Q: A phenylalanine on one of the target's loops has aromatic side chains from the binder gathered around it. The target is dihydrofolate reductase from Ureaplasma, and the binder is an 89-residue minibinder. How do they fit together?

Target: MLKFIWCQTSNGGVAKDARLPWYVEEQHHHFLEQIKGQVVVYGQYLFNNFLENQVIEGVDNIMYSSTVQEPQDGSFQVTNQQRYILSLAENRDVYIIGGIKIFNIFIDLVEELVVYELKNFYHCDRYLNLDFKNFELISETEYNQFYLKTYRRVSK

Starting design: SLEMERLVERLKGEAEALGEELIALAREELGDTPKGDKVVDWVRTNVELFKKYLEENKDEYPQKELIEAARDFRRGLQIKAEQLIRRYQ

The predicted pose of the binder on its target:
């Protein structure tokens, strides 16, 4: 299943100065367990700035890019084909983790949104404005410092 | 400092004023309905969260940082409020 997974403030903030303005240990650990052993997709900007040019351990890393060459050591795959990502999603969970540009590329194809909504305010300079009109909330779980909200695409 | 205290009160007032404007918009577009109430409650909650942030951080950041946080807060609040209103129309 093709999924988005991200963390935001209540008012949709996702970054400050190309970094996360928070570290919420329980949210971070929950995120890592959620993606463990799955396919994870991200853009070059997220890789360079948020991952500091390091792959995520314990997952199959795919960079969605038209310009990056796939490394010879096989540490991550590179594709610019939406159909390749969709084909993987037929048999496995595929998590798109961002950034904003990559979310916008896949918003009409994604089946499920997994959202960590933080309870505290954090100063952000980037905001995510995805249109949720075709999604319904199917699960909401309260944690100490965040809510975990899962949205599923509504069939026409 | 007295200057910092005055700044914090001004930024709180500006956040509250935007909150009231967005609440009025939500009532105009959605009416006195459960969906309208959800948007109103969401706006109030976020304004209070931001006011708490200002109080807790006035001694840890320069005035410029708090001014930028308030500007970015207002931008995010407006964008998300308009998105929620469109979703519930």
């Amino acid at each position: 299943m093709l999924k988005f997974i991200w963390c935001q403030t209540s008012n949709g903030g996702v970054a400050k100065d190309a970094r996360l303005p928070w570290y919420v240990e329980e949210q971070h650990h929950h995120f890592l367990e959620q993606i463990k052993g799955q396919v994870v997709v991200y853009g070059q900007y997220l890789f360079n700035n948020f991952l500091e040019n390091q792959v995520i351990e314990g997952v199959d890393n795919i960079m969605y890019s038209s310009t990056v060459q796939e490394p010879q050591d096989g540490s991550f795959q590179v594709t610019n084909q939406q159909r390749y990502i969709l084909s993987l999603a037929e048999n496995r969970d595929v998590y798109i983790i961002g950034g904003i540009k990559i979310f916008n590329i896949f918003i009409d194809l994604v089946e499920e949104l997994v959202v960590y909504e933080l309870k505290n305010f954090y100063h952000c300079d980037r905001y995510l404005n995805l249109d949720f009109k075709n999604f319904e909330l199917i699960s909401e779980t309260e944690y100490n410092q965040f809510y975990l909200k899962t949205y599923r695409r509504v069939s026409k | 400092s007295l200057e910092m205290e005055r700044l914090v009160e001004r930024l709180k007032g500006e956040a509250e004023a935007l909150g009231e404007e967005l609440i009025a918009l939500a009532r105009e577009e959605l009416g006195d309905t459960p969906k309208g109430d959800k948007v109103v409650d969401w706006v109030r909650t976020n304004v209070e969260l931001f006011k708490k942030y200002l109080e807790e951080n006035k001694d840890e950041y320069p005035q410029k940082e708090l001014i930028e946080a308030a500007r970015d807060f207002r931008r995010g609040l407006q964008i998300k409020a308009e998105q929620l209103i469109r979703r519930y129309q």

A: That residue is the target's Phe121, and it meets binder Phe50, Tyr53 and Phe73. The binder's second helix also reaches the target loop carrying Ser10 and Asn11, while its third helix runs past target His123 toward Phe135. All structures and outcomes here are computed, with a model's score for the interface standing in for measurement.

Q: The first round is Leu49→Phe, in the second helix, where the leucine only grazes target Lys119 and Phe121. What happens?

A: It is inferior by the score, so the starting design stays. The phenylalanine rests against target Ser10 and Lys119 instead of joining the rings around Phe121, and binder Asp72 loses its packing against target Asp125. The extra bulk may shift how the helices sit.

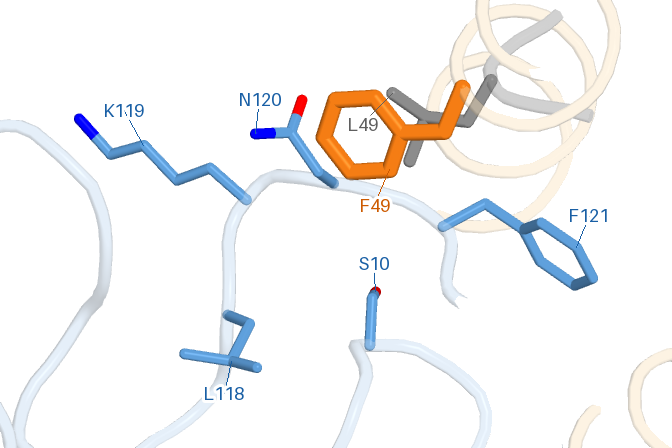
Leu49→Phe, with the old side chain gray, the new one orange, and target residues including Ser10, Lys119 and Phe121 blue. The close-ups each come from a single predicted structure, whose polar contacts are dashed; the text counts only contacts that most of the models share.

Q: Binder Thr45, on the same helix, has no lasting contact with the target. How does Thr45→Tyr fare?

A: By the score it is superior, and it becomes the best design so far. The tyrosine hydrogen-bonds to the backbone of target Lys119, and binder Leu49 now settles against Phe121. The longer side chain probably spans a gap that threonine cannot.

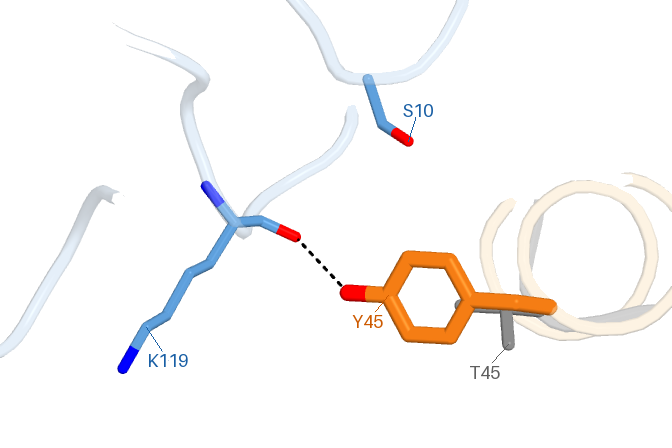
Thr45→Tyr beside target Ser10 and Lys119.

Q: In the third helix, Lys80 lies against target Asn11. What about Lys80→Arg?

A: The score is essentially unchanged, and lysine stays. Arginine keeps the Asn11 contact and adds a hydrogen bond to the backbone of target Leu128. Why that bond brings no gain is unclear.

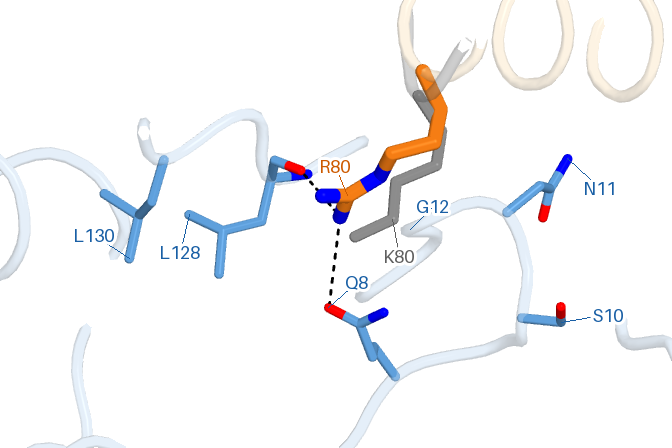
Lys80→Arg with nearby target residues, including Asn11 and Leu128.

Q: Binder Arg87 hydrogen-bonds to the target backbone at Phe132 and Phe135, and leans on Phe132 and Tyr151. What does Arg87→Tyr do?

A: The result is far superior by the score, so Tyr87 is carried forward with Tyr45. The ring keeps both aromatic neighbours, the residue hydrogen-bonds to the backbone of target Leu137, and binder Gln83 gains contact with Phe132. A rigid ring likely suits this aromatic patch better than a flexible, charged chain.

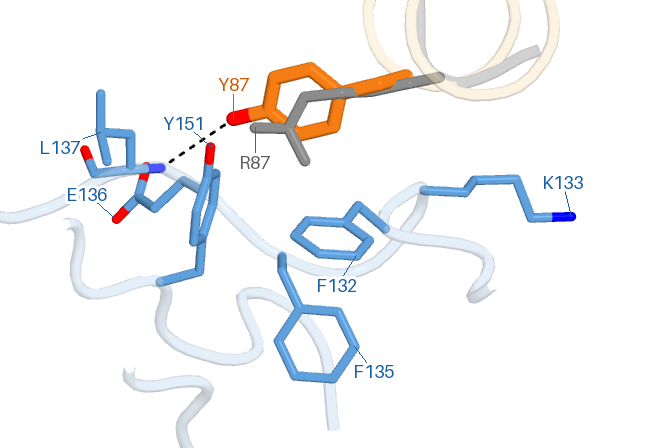
Arg87→Tyr among target Phe132, Phe135, Leu137 and Tyr151.

Q: And Ala70→Ser, where the binder's alanine makes no consistent contact with the target?

A: It scores about level with the best design so far and is not kept. Serine finds no steady partner on the target either.

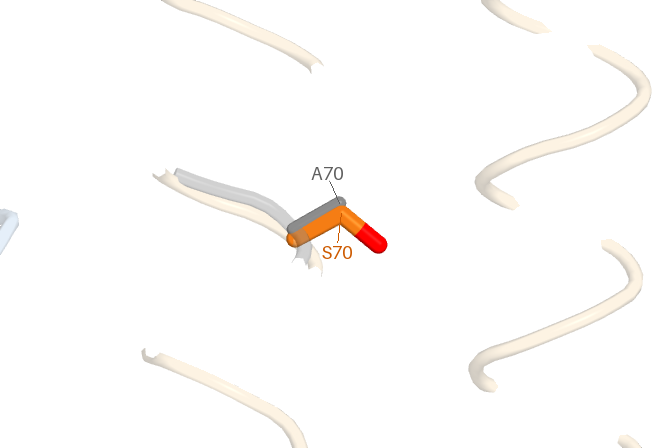
Ala70→Ser, with no target residue near enough to show.

Q: Binder Asp72 hydrogen-bonds to target His123, sits against His123 and Asp125, and bonds to Tyr127 through its own backbone. How does Asp72→Tyr turn out?

A: Far inferior by the score, so aspartate remains. Tyrosine lies against target Cys124, Asp125 and Tyr127, but both hydrogen bonds disappear, as does one between binder Arg86 and target Asn129. Binder Glu65 and Ala69 pick up contacts with His123, apparently without making up the loss. This spot seems to need a short polar group.

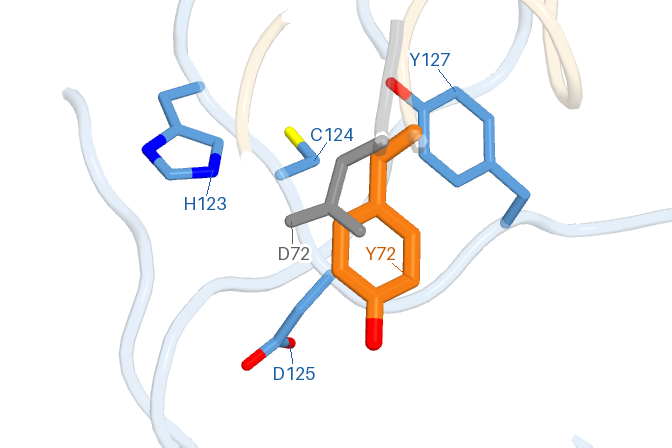
Asp72→Tyr next to target His123, Cys124, Asp125 and Tyr127.

Q: The next mutation is Gln83→Arg. The glutamine bonds to the backbone of target Leu130 and touches Phe132. What is the outcome?

A: The score rates it inferior, and Gln83 is retained. Arginine forms a salt bridge with target Asp131 and bonds to the backbone of Asn129, while binder Tyr87 gains a bond to the Phe135 backbone. However, the glutamine's contacts are gone, along with the bond from binder Arg86 to Asn129. A salt bridge competing with water may be worth less than the arrangement it displaces.

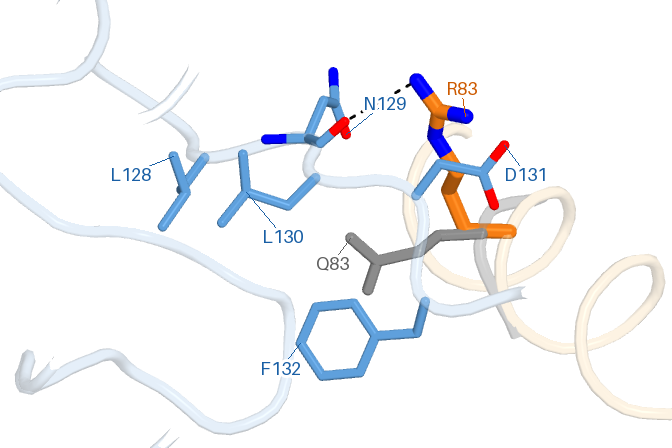
Gln83→Arg alongside target Asn129, Leu130, Asp131 and Phe132.

Q: Binder Glu68 only brushes target His123. What comes of Glu68→Asn?

A: There is no real difference in the score, so glutamate stays. Asparagine is just as marginal against His123, although binder Tyr87 again gains the bond to the target's Phe135 backbone. The charge here appears to matter little.

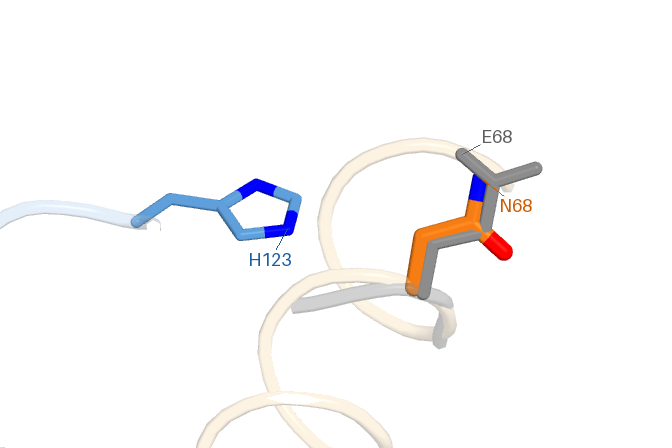
Glu68→Asn near target His123.

Q: Binder Phe73 presses against target Phe121, and its backbone hydrogen-bonds to Asn11. How about Phe73→Leu?

A: That design is far inferior by the score and is dropped. Leucine still touches Phe121, but the Asn11 bond is lost, as is the distant one from binder Tyr87 to the backbone of target Leu137. Perhaps the larger, flat ring helps seat the whole third helix.

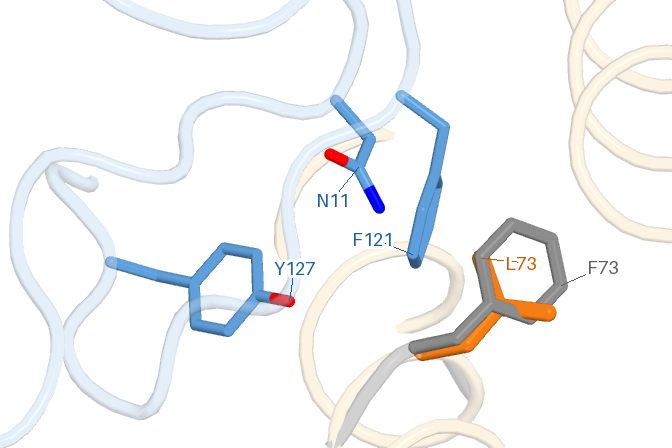
Phe73→Leu with target Asn11, Phe121 and Tyr127.

Q: Glu60→Lys reverses a charge at a second-helix position with no stable target contact. Does the score move?

A: Hardly, and Glu60 stays. Lysine does not engage the target either, which is presumably why the reversal goes unnoticed.

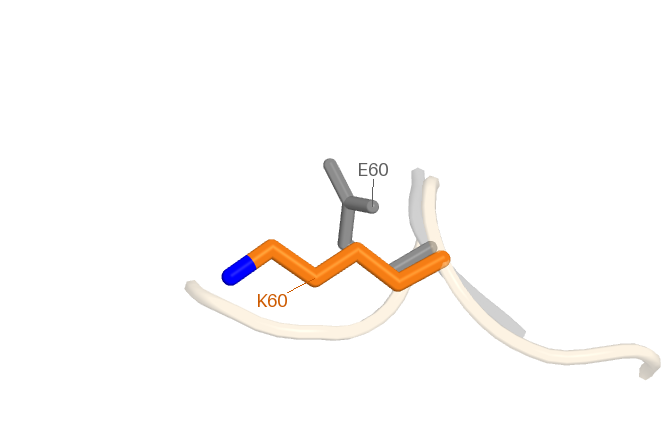
Glu60→Lys, with no target residue within drawing range.

Q: Binder Tyr87 rests on target Phe132 and Tyr151 and bonds to the Leu137 backbone. What follows from Tyr87→Asp?

A: Aspartate is inferior by the score, so tyrosine holds its place. The new residue touches target Phe132 and Lys133 and bonds to the Lys133 backbone, but it gives up Tyr151 and puts a negative charge near Asp131. Binder Phe73, Gln83 and Arg86 also lose contacts. Charge repulsion and the missing ring probably both contribute.

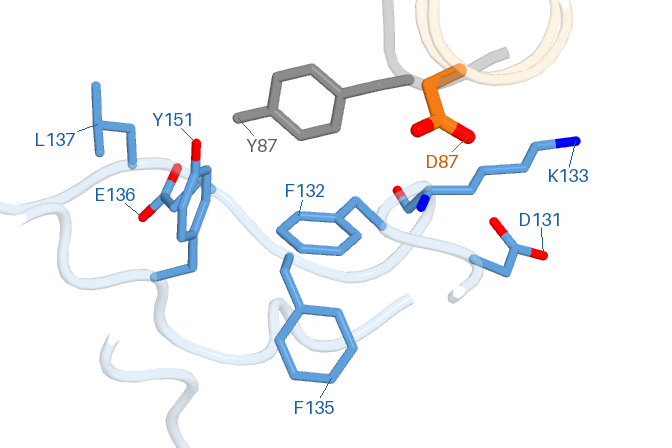
Tyr87→Asp among target residues including Asp131, Phe132, Lys133 and Tyr151.

Q: In the second helix, Trp42 hydrogen-bonds to the backbone of target Ser10 and lies against Asn11. Where does Trp42→Asn land?

A: It comes out superior by the score, and Asn42 joins Tyr45 and Tyr87 in the best design so far. Asparagine bonds to both the backbone and the side chain of Ser10. Binder Tyr45 now packs against Ser10 and binder Asn46 against Asn11, suggesting that a small polar residue lets the helix fit this loop more closely. The backbone bond from binder Phe73 to Asn11 is lost here too, so that loss alone is unlikely to explain the Phe73→Leu result.

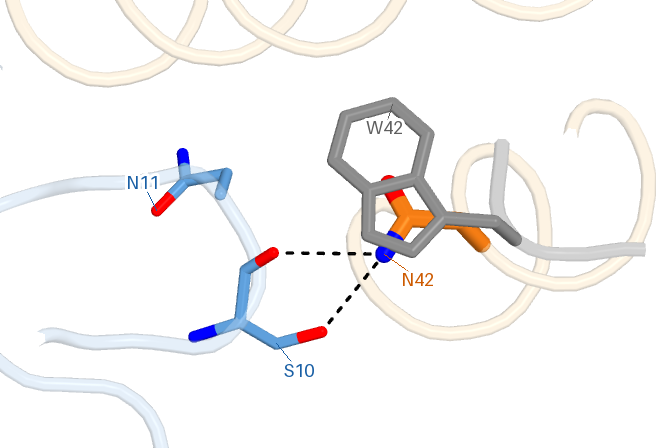
Trp42→Asn beside target Ser10 and Asn11.

Q: Glu60→Lys comes up again, now with Asn42 present. The glutamate still has no regular partner on the target. What happens in this round?

A: The two designs are roughly tied, and the mutation is left behind. As before, lysine forms no lasting contact across the interface.

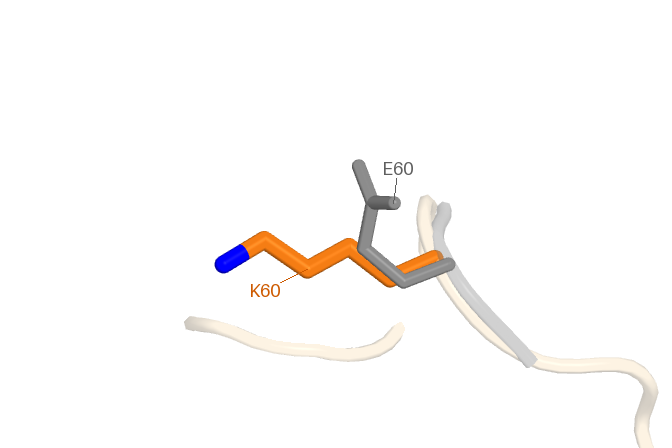
Glu60→Lys, with no target residue close enough to appear.

Q: And Ala70→Ser on this same design, with the alanine still making no firm target contact?

A: The score stays about where it is, so alanine remains. The added hydroxyl again seems to have nothing on the target to bond with.

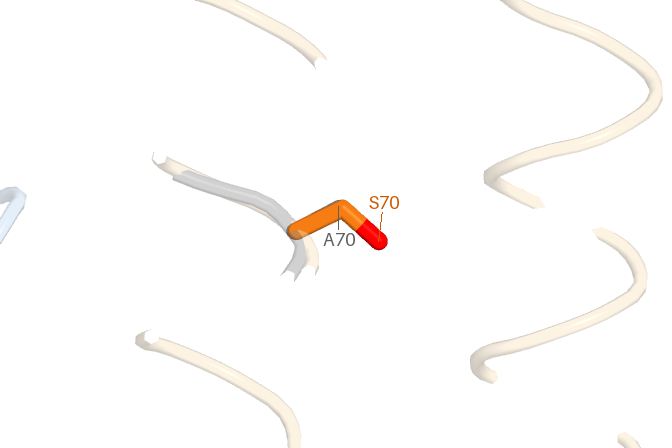
Ala70→Ser, with the target too distant to be drawn.

Q: Binder Asn46 nestles against target Ser10 and Asn11, hydrogen-bonding to Ser10 and to the Asn11 backbone. What does Asn46→Leu give?

A: A design that is inferior by the score, so Asn46 is kept. Leucine touches the same residues, but its side chain cannot hydrogen-bond, and binder Asn42 and Tyr45 lose their hold on Ser10. Binder Ile79 gains contact with target Tyr127, and binder Lys80 bonds to the Ser10 backbone. Since leucine is similar to asparagine in size, the broken polar network is the likely cause.

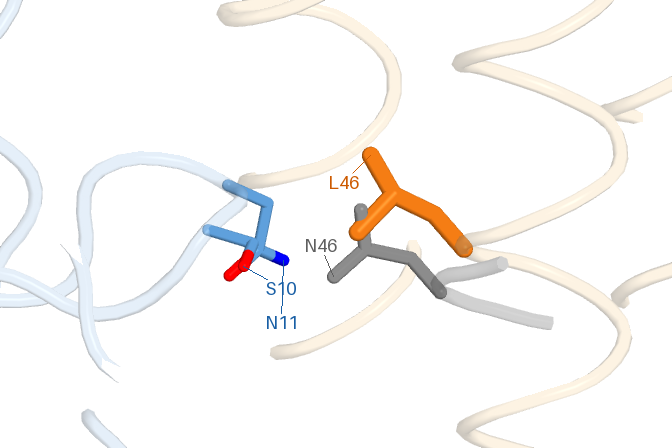
Asn46→Leu next to target Ser10 and Asn11.

Q: Which design is best overall?

A: The one combining Thr45→Tyr, Arg87→Tyr and Trp42→Asn. It is far superior to the start by the score, and its interface is predicted with confidence.

Final design: SLEMERLVERLKGEAEALGEELIALAREELGDTPKGDKVVDNVRYNVELFKKYLEENKDEYPQKELIEAARDFRRGLQIKAEQLIRYYQ

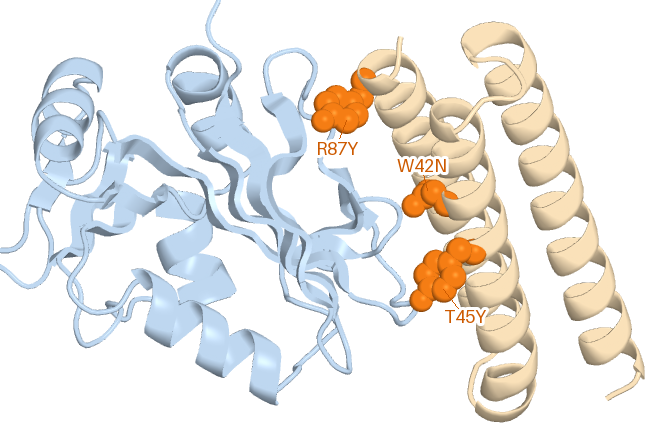
The final complex, with the target pale blue, the binder pale orange, and the changed side chains Asn42, Tyr45 and Tyr87 as orange spheres.

Q: So what does this target want from a binder?

A: At the target's Ser10 and Asn11, the predictions favor small hydrogen-bonding side chains, namely asparagines at binder positions 42 and 46, with a tyrosine at 45 reaching the backbone of target Lys119. Around target Phe121, they favor an aromatic ring at binder position 73 and leucine over phenylalanine at 49. Binder Phe50 and Tyr53 complete that cluster, though no mutation tests them.

Along the third helix, they favor a short aspartate at 72 for target His123, a glutamine at 83 for the Leu130 backbone, and a tyrosine at 87 that can lie against target Phe132 while bonding to the backbone at Phe135 and Leu137.

The substitutions tried at binder positions 60, 68, 70 and 80 leave predicted binding about the same. The changes to avoid are a bulky ring at 49 or 72, a nonpolar residue at 46, loss of the ring at 73, and the charged residues tried at 83 and 87, even where one offers a salt bridge.